Side-chain swaps in a nanobody directed at an archaeal very short patch repair endonuclease

The target is a very short patch repair endonuclease from Archaea, or possibly one domain of it: MVSRSPPASSPAVRKVMQGNKSKDTTPELHLRYALREAGFPGYRLHWRISDEEGRYVCRPDISYPGRKLAIFVHGCFWHRCQKCNLPMPKTNQEYWKDKFTRNQIRDSRKRSEIERLGWKVLVIWECELKNLQMDELVRSIPT

The starting binder is a nanobody (VHH): EVQLVESGGGVVQPGGSLRLSCVASRITYFLQGMAWYRQTPGNQRDWLATISIFGRTNYADSVKGRFTVSRDNAKNTVYLQMNSLRPEDTALYYCRDDLYGYWGQGTLVTVSS

A model of the two together, with the target as the first chain:
């Protein structure tokens, strides 16, 4: 029997719960809810993917280890979503250009490594989660 | 390291149709959000259409109603169906990966009498 968390009883407790909900009601939480509704409830959070020698590779936002599916939710600013095409910060542009480039290289290397280990990678942009429909989600899941 | 591969280009008469395909060179690379572009000599690449991993589409006004982007995730392929082709549609057509910005080599479409 799963015990229920108590109701918030003070401003401090309420703030912590709202903070957790804000972090958990981010695009990742929205996607987790949609996955359960779409018939894919068995995901793991922060599942550690290791290489053949046990060395750390990554922890996807959402994973299905049994079918080796890793799901990443990308913020549109930090991962440079072409659809949103958000402007770069106007100051320190060389710093930001380098930072985004390094992020992209790191992401690509992690993806290549887990794909070599037999995982499929699904990347979902934050902007794509707005008004997500179940049939859209079902069709996006690799088999 | 990943290269996108376009195919399906060719020569067609005005009013004709073509279907372009885009796949990844590495079989383990599952296609994400993708976009189609085209380029004529001396010009920058023009955005035509975008399709998300969820199949949501968006189109440039110049091709809306004539071009349809679609995907078949079971085949890991994205398509561009081009109908009612016009001479001004003659261009090198590229698909582009939204995640890392990978491009393909392009496939040539020529619309002429």
């Amino acid at each position: 029997m799963v015990s229920r968390s108590p109701p918030a009883s003070s401003p401090a407790v309420r703030k912590v719960m709202q903070g957790n909900k804000s972090k958990d009601t981010t695009p990742e939480l929205h996607l987790r809810y949609a996955l359960r509704e779409a018939g894919f409830p068995g995901y793991r959070l922060h599942w550690r993917i290791s290489d053949e020698e046990g060395r750390y590779v990554c922890r996807p936002d959402i994973s299905y280890p049994g079918r080796k599916l890793a799901i990443f939710v990308h913020g549109c600013f930090w991962h440079r979503c072409q659809k949103c095409n958000l402007p770069m910060p106007k100051t320190n542009q060389e710093y930001w250009k380098d930072k985004f480039t390094r992020n992209q290289i790191r992401d690509s290397r992690k993806r290549s490594e887990i794909e070599r280990l037999g995982w499929k990678v699904l990347v979902i942009w934050e902007c794509e989660l707005k008004n997500l429909q179940m049939d859209e989600l079902v069709r996006s899941i690799p088999t | 390291e990943v290269q996108l591969v376009e195919s399906g280009g060719g020569v067609v008469q005005p009013g004709g149709s073509l279907r372009l395909s885009c796949v990844a060179s590495r079989i383990t690379y599952f296609l994400q959000g993708m976009a189609w572009y085209r380029q004529t000599p001396g010009n920058q690449r023009d955005w035509l259409a975008t399709i998300s991993i969820f199949g949501r589409t968006n189109y440039a006004d110049s091709v809306k109603g004539r071009f349809t982007v679609s995907r078949d995730n079971a085949k890991n392929t994205v398509y561009l169906q081009m109908n009612s082709l016009r001479p001004e549609d003659t261009a090198l057509y590229y698909c582009r990966d939204d995640l890392y910005g990978y491009w393909g080599q392009g496939t040539l479409v020529t619309v002429s009498s």

Residues are numbered sequentially along each chain, without an antibody numbering scheme. The site centres on a target strand running from K120 to W125, flanked by the helix bearing S108, R111 and E115 and by a patch extending from E128 to S140. The starting binder meets the strand with Q32 of CDR1 and L99 of CDR3, the helix with residues including Y29 and Y100, and the patch with F54 and R56 of CDR2. All structures are predicted, and the effect of each swap is inferred from a computed score for the interface rather than measured. Each variant is built from and compared with the reference, the best design up to that point.

The first variant combines T28G and Y29R in CDR1 and is far inferior to the starting design by the score. In the reference, binder T28 grazes target E115 and binder Y29 rests against target R111. An arginine beside R111 could be repelled, and glycine could loosen the loop, but the variant cannot be placed reliably on the target, so both explanations are conjecture.

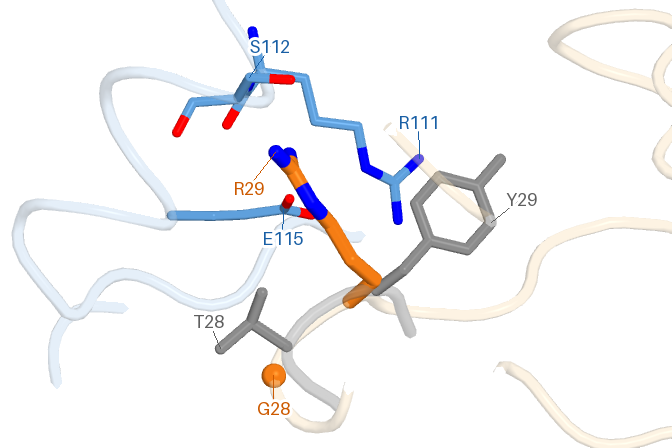
Y29R and T28G laid onto the reference pose, with old side chains in gray, new ones in orange and target R111, S112 and E115 in blue. Only one of the repeated predictions is pictured each time, with dashes for its possible hydrogen bonds; the description keeps to bonds found in a majority of the models.

Pairing Y29W with Q32S is expected to reduce affinity greatly. Binder Q32 lies against target R111, L122 and V123 and hydrogen bonds to the strand backbone at V121 and V123. Serine may be too short to make these bonds, although the bulky tryptophan could also be responsible, and no dependable binding geometry emerges to settle the matter.

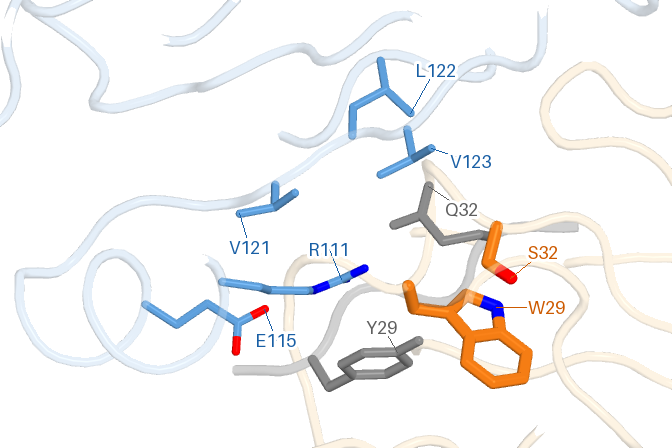
Y29W and Q32S superimposed on the reference pose, near target R111, E115 and V121 to V123.

With F54L and Y100L, the design is inferior by the score. Binder F54 spans target I124, E128, L132, E136, L137 and S140, whereas leucine reaches only E128, L132 and E136. In CDR3, L100 keeps the tyrosine's contact with target S108 but loses D107 and R111. Both leucines cover less surface than the rings they replace, and a new hydrogen bond from binder S52 to target E128 apparently does not compensate.

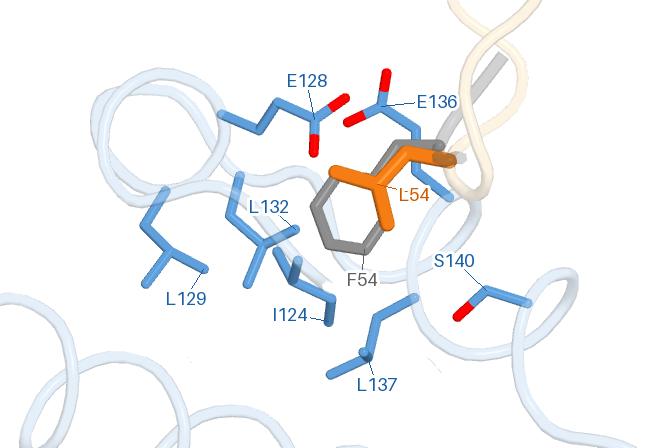
F54L among target I124, E128, L132, E136, L137 and S140.

Two CDR2 swaps, S52Y and R56Y, are together expected to reduce affinity. Binder S52 only brushes target E128, but R56 forms a salt bridge with target E136 and hydrogen bonds to the backbone of E128, K130 and N131. Tyrosine lacks arginine's charge and multiple hydrogen bond donors, which is a plausible cause, though the variant's own placement is uncertain.

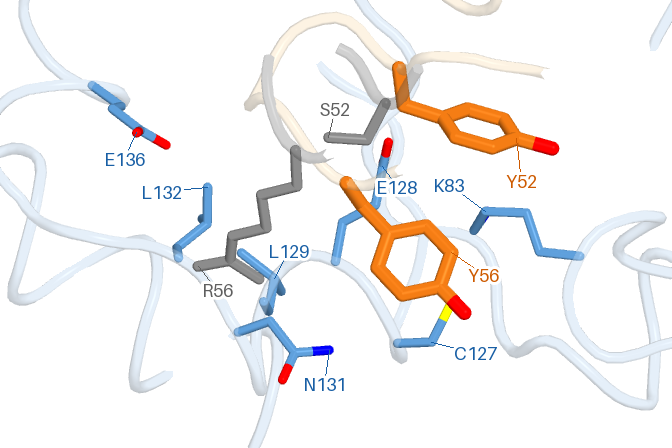
R56Y and S52Y with target K83, E128, N131 and E136.

The variant carrying Q32M and L99I is markedly inferior by the score. Methionine is about as long as glutamine but has no amide to pair with the target backbone. Isoleucine moves the branch point of binder L99, which sits against target V123 and W125. The modelled complex is too uncertain to show which change matters more.

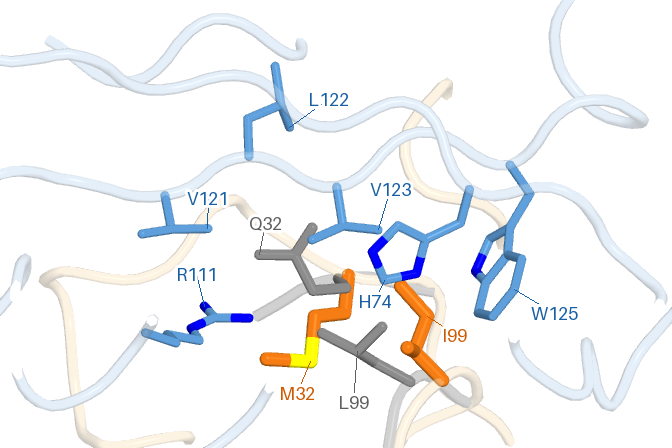
L99I and Q32M laid onto the reference pose, beside target H74, V121, V123 and W125.

A large reduction in affinity is expected from Q32T with Y100N. Threonine removes the amide that bonds to the target strand, and asparagine removes the ring that covers target D107, S108 and R111. No trustworthy pose results. All three variants lacking an amide at binder position 32 thus fare very poorly, although each carries a second swap.

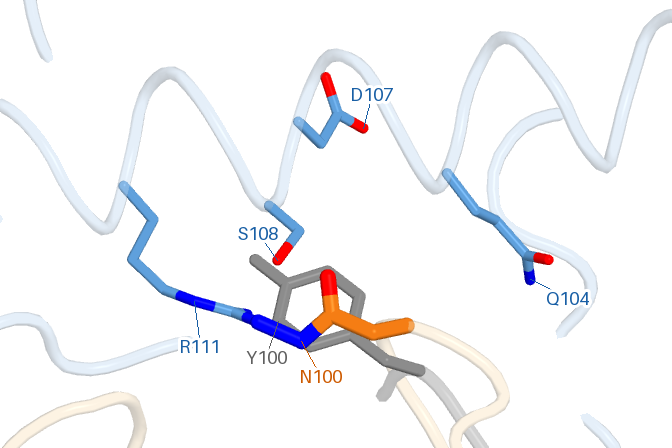
Y100N with target Q104, D107, S108 and R111.

Introducing L99A and G101I into CDR3 gives a design that is superior by the score, and it becomes the reference. A99 retains target V123 while releasing W125. Where glycine had no steady contact, I101 lies against target Q104 and I105 and makes a backbone hydrogen bond with S108. Binder W47 and T50 also gain contact with target Q82 and K83, respectively, while a few contacts lapse, including that of binder Y29 with target R111. The added hold on the helix may outweigh these losses, but neither swap is tested alone.

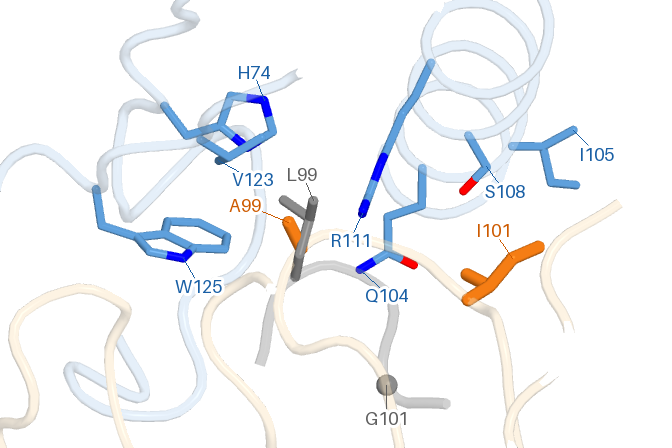
L99A and G101I with target Q104, I105, S108, V123 and W125.

Against this reference, D98P with Y100Q is expected to reduce affinity. Proline gives up the salt bridge between binder D98 and target K83 and scarcely reaches target W125. Q100 hydrogen bonds to target S108 but loses the tyrosine's packing against R111. The missing charge, the missing ring or a backbone constrained by proline could each contribute.

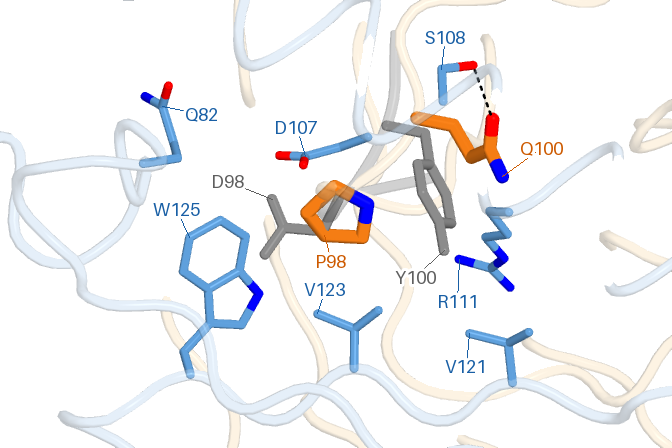
Y100Q and D98P with target Q82, S108, R111 and W125.

Y29G and Y100R together leave the score essentially unchanged, and the reference stands. Binder Y29 is by now only marginally in contact with the target, so its ring may be dispensable. R100 lies along target R111, hydrogen bonds to S112 and forms a salt bridge with E115. These polar gains may be offset by holding two positively charged arginines close together.

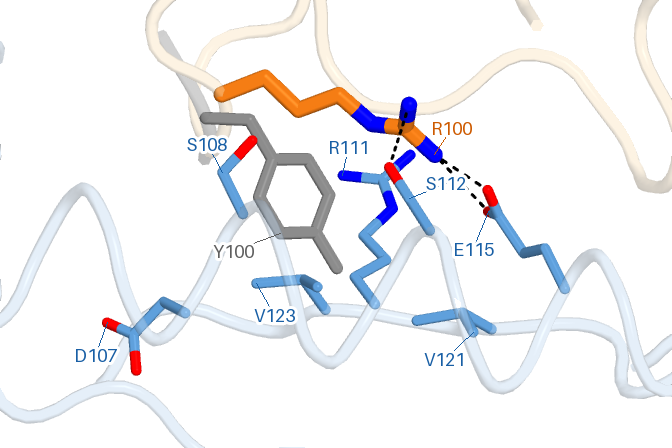
Y100R with target S108, R111, S112 and E115.

The combination of F54Y and Y102W is inferior by the score. Binder W102 touches target S108 just as the tyrosine did. Y54, however, loses target I124, L137 and S140, as leucine did earlier, and binder R56 loses its bond to the backbone of target E128. The added hydroxyl probably keeps the ring from settling into this partly hydrophobic patch.

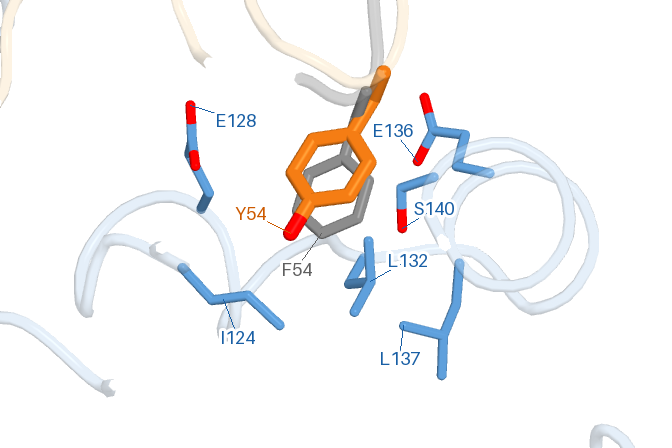
F54Y among target I124, E128, L132, E136, L137 and S140.

Affinity is expected to fall with the CDR3 swaps A99G and Y102G. G99 loses alanine's contact with target V123 and merely skirts the helix, while G102 has no stable partner where tyrosine met target S108. Besides removing packing surface, two glycines may make the loop more flexible and so more costly to order on binding.

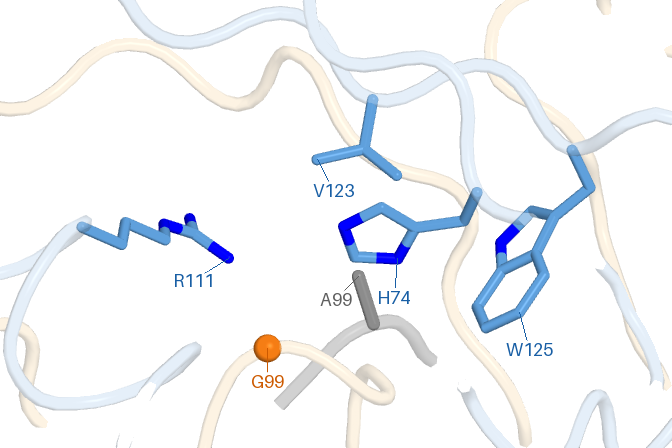
A99G with target H74, R111, V123 and W125.

The variant with A99S and Y100R is about level with the reference by the score and is not carried forward. S99 preserves the contact with target V123 and adds a hydrogen bond to R111. Binder R100 again engages target S112 and E115 while lying near the like charge of R111. Its second appearance in a neutral variant suggests that arginine is a workable substitute here, with no evident advantage.

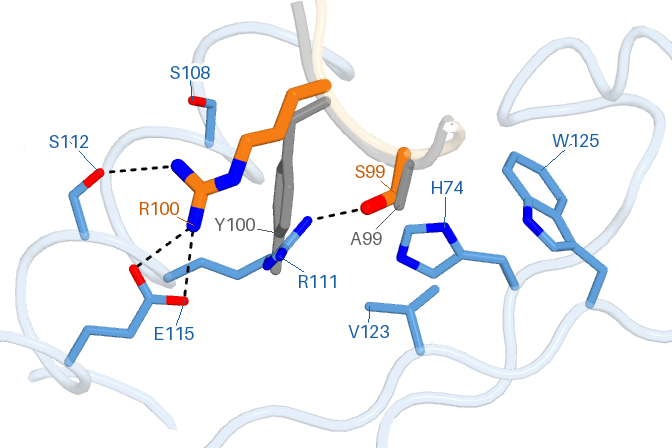
Y100R and A99S with target R111, S112, E115 and V123.

In CDR1, T28E with Q32N is expected to enhance affinity, and both swaps pass into the reference. N32 keeps the hydrogen bonds to the backbone of target V121 and V123, and its packing shifts from R111 to L122 and V123. The shorter amide may seat the loop more snugly against the strand. Binder E28, like threonine, only grazes target E115, W119 and K120, although attraction to that lysine could also help.

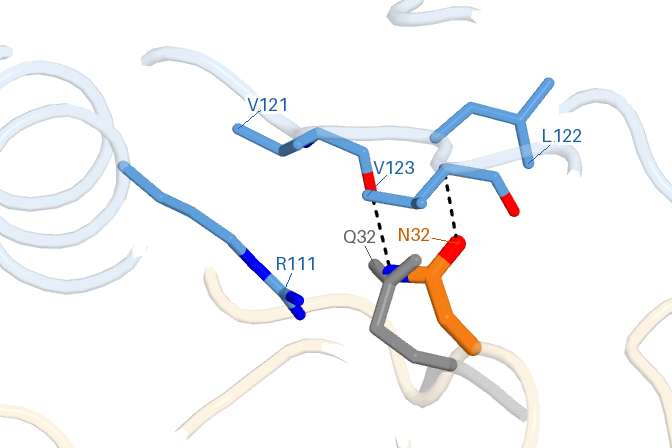
Q32N with target R111, V121, L122 and V123.

T50L and I53M, both in CDR2, yield a design far inferior by the score. L50 still meets target K83, and M53 keeps target L122 and a backbone hydrogen bond with S140 while trading packing on S140 for I124. Elsewhere, hydrogen bonds are lost from binder R56 to target K130 and from binder I101 to target S108. These modest changes do not readily explain so large an effect.

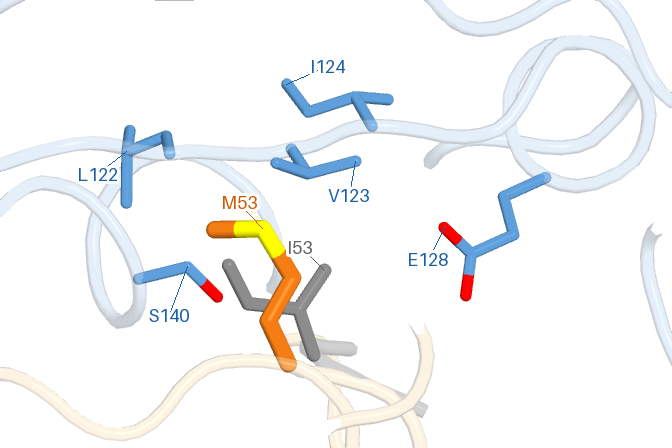
I53M with target L122, I124 and S140.

The pairing of F30L and A99Q is expected to reduce affinity. L30 retains the phenylalanine's contacts with target L122 and P142 and adds a backbone hydrogen bond with R111, while Q99 reaches target H74 as well as V123. The cost may lie elsewhere, since binder I101 and Y102 lose interactions with target S108 and binder W47 leaves target Q82. One reading is that the larger residue at position 99 displaces CDR3.

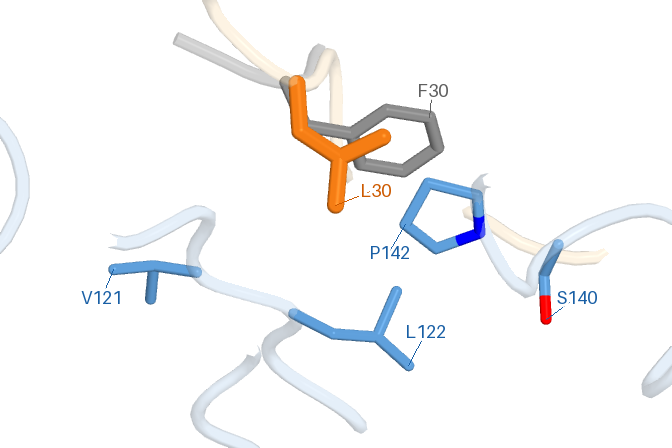
F30L with target V121, L122, S140 and P142.

With R26G and S52R, the design is superior by the score and replaces the reference. Binder S52 touched only target E128, whereas R52 lies against both W125 and E128, an aromatic and acidic setting well suited to arginine. Position 26 has little contact before or after, but binder V2 now meets target E115, and binder I27 and E28 form backbone hydrogen bonds with it. Glycine may let CDR1 rearrange around this glutamate. The gain comes despite some losses, including a salt bridge between binder D97 and target R111, and cannot be assigned to either swap alone.

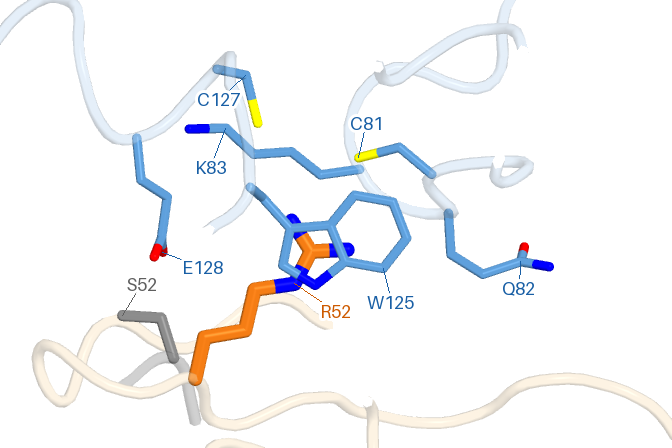
S52R with target Q82, K83, W125 and E128.

R52V combined with F54Y is expected to reduce affinity sharply. Valine is uncharged and probably too short to span target W125 and E128 as arginine does, and tyrosine again brings a hydroxyl to the patch occupied by binder F54. Both changes could weaken the hold of CDR2, but the variant has no reliable pose from which to read contacts.

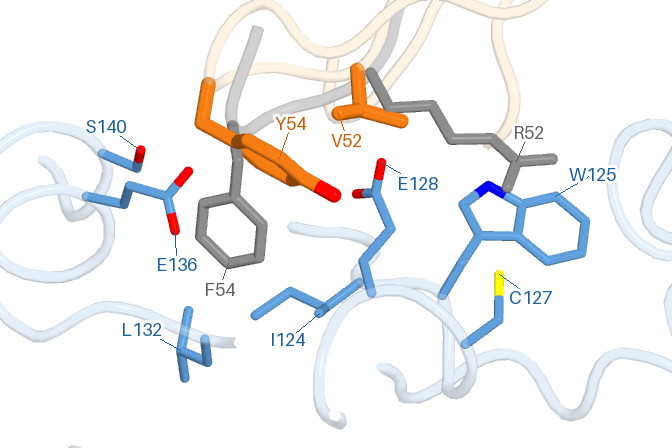
F54Y and R52V superimposed on the reference pose, near target I124, W125, E128, L132 and E136.

The variant bearing Y29K and R56I is greatly inferior by the score. I56 rests against target K83 and E128 but cannot reproduce arginine's salt bridge to E136 or its bonds to the backbone of E128 and N131. K29 loses the backbone hydrogen bond that tyrosine made with target E115, and binder V2, I27 and E28 lose their recently gained interactions with that residue. Two polar networks are disrupted at once, which may account for the size of the effect.

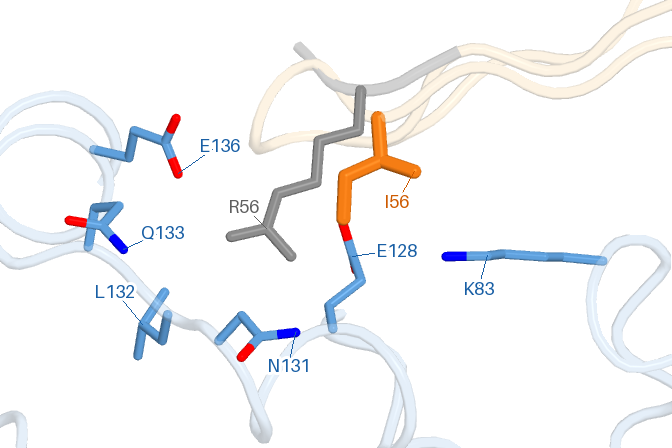
R56I with target K83, E128, N131 and E136.

The best design overall carries R26G, T28E, Q32N, S52R, L99A and G101I. It is far superior to the starting design by the score, and its interface is predicted with confidence.

Its sequence is: EVQLVESGGGVVQPGGSLRLSCVASGIEYFLNGMAWYRQTPGNQRDWLATIRIFGRTNYADSVKGRFTVSRDNAKNTVYLQMNSLRPEDTALYYCRDDAYIYWGQGTLVTVSS

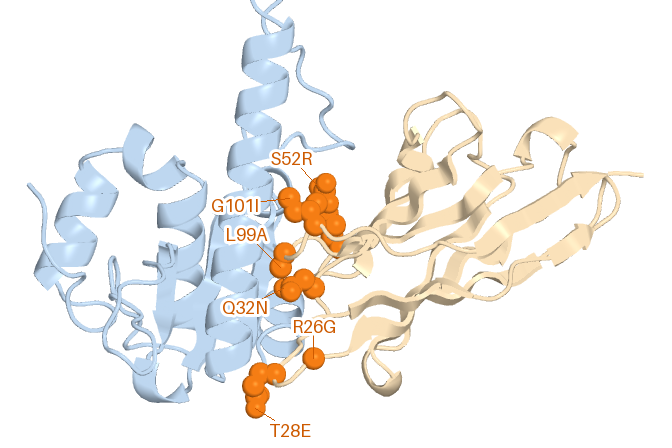
The whole final complex, with the target in pale blue, the binder in pale orange and side chains that differ from the start as orange spheres.

Because the swaps come in pairs, the preferences of individual positions remain inferences. At the centre of the site, the predictions favor an amide at binder position 32, asparagine in the best design, to bond with the backbone of target V121 and V123, with the hydrophobic binder residues F30 and I53 alongside on target L122. In CDR2 they favor phenylalanine at 54 for the patch around target I124, L132 and L137, flanked by arginine at 52 for target W125 and E128 and arginine at 56 for target E136 and the nearby backbone.

Toward the helix, the predictions favor alanine or serine at binder position 99, tyrosine or arginine at 100 against target R111, and isoleucine at 101 beside target S108. They also favor a CDR1 whose backbone reaches target E115, as it does in the design with G26, where binder E28 additionally forms a salt bridge with target K120. The changes they disfavor are removing the amide at binder position 32 or the charge at 56, shrinking or hydroxylating the ring at 54, pairing leucine at 50 with methionine at 53, and replacing the contacting side chains of CDR3 with glycine or proline.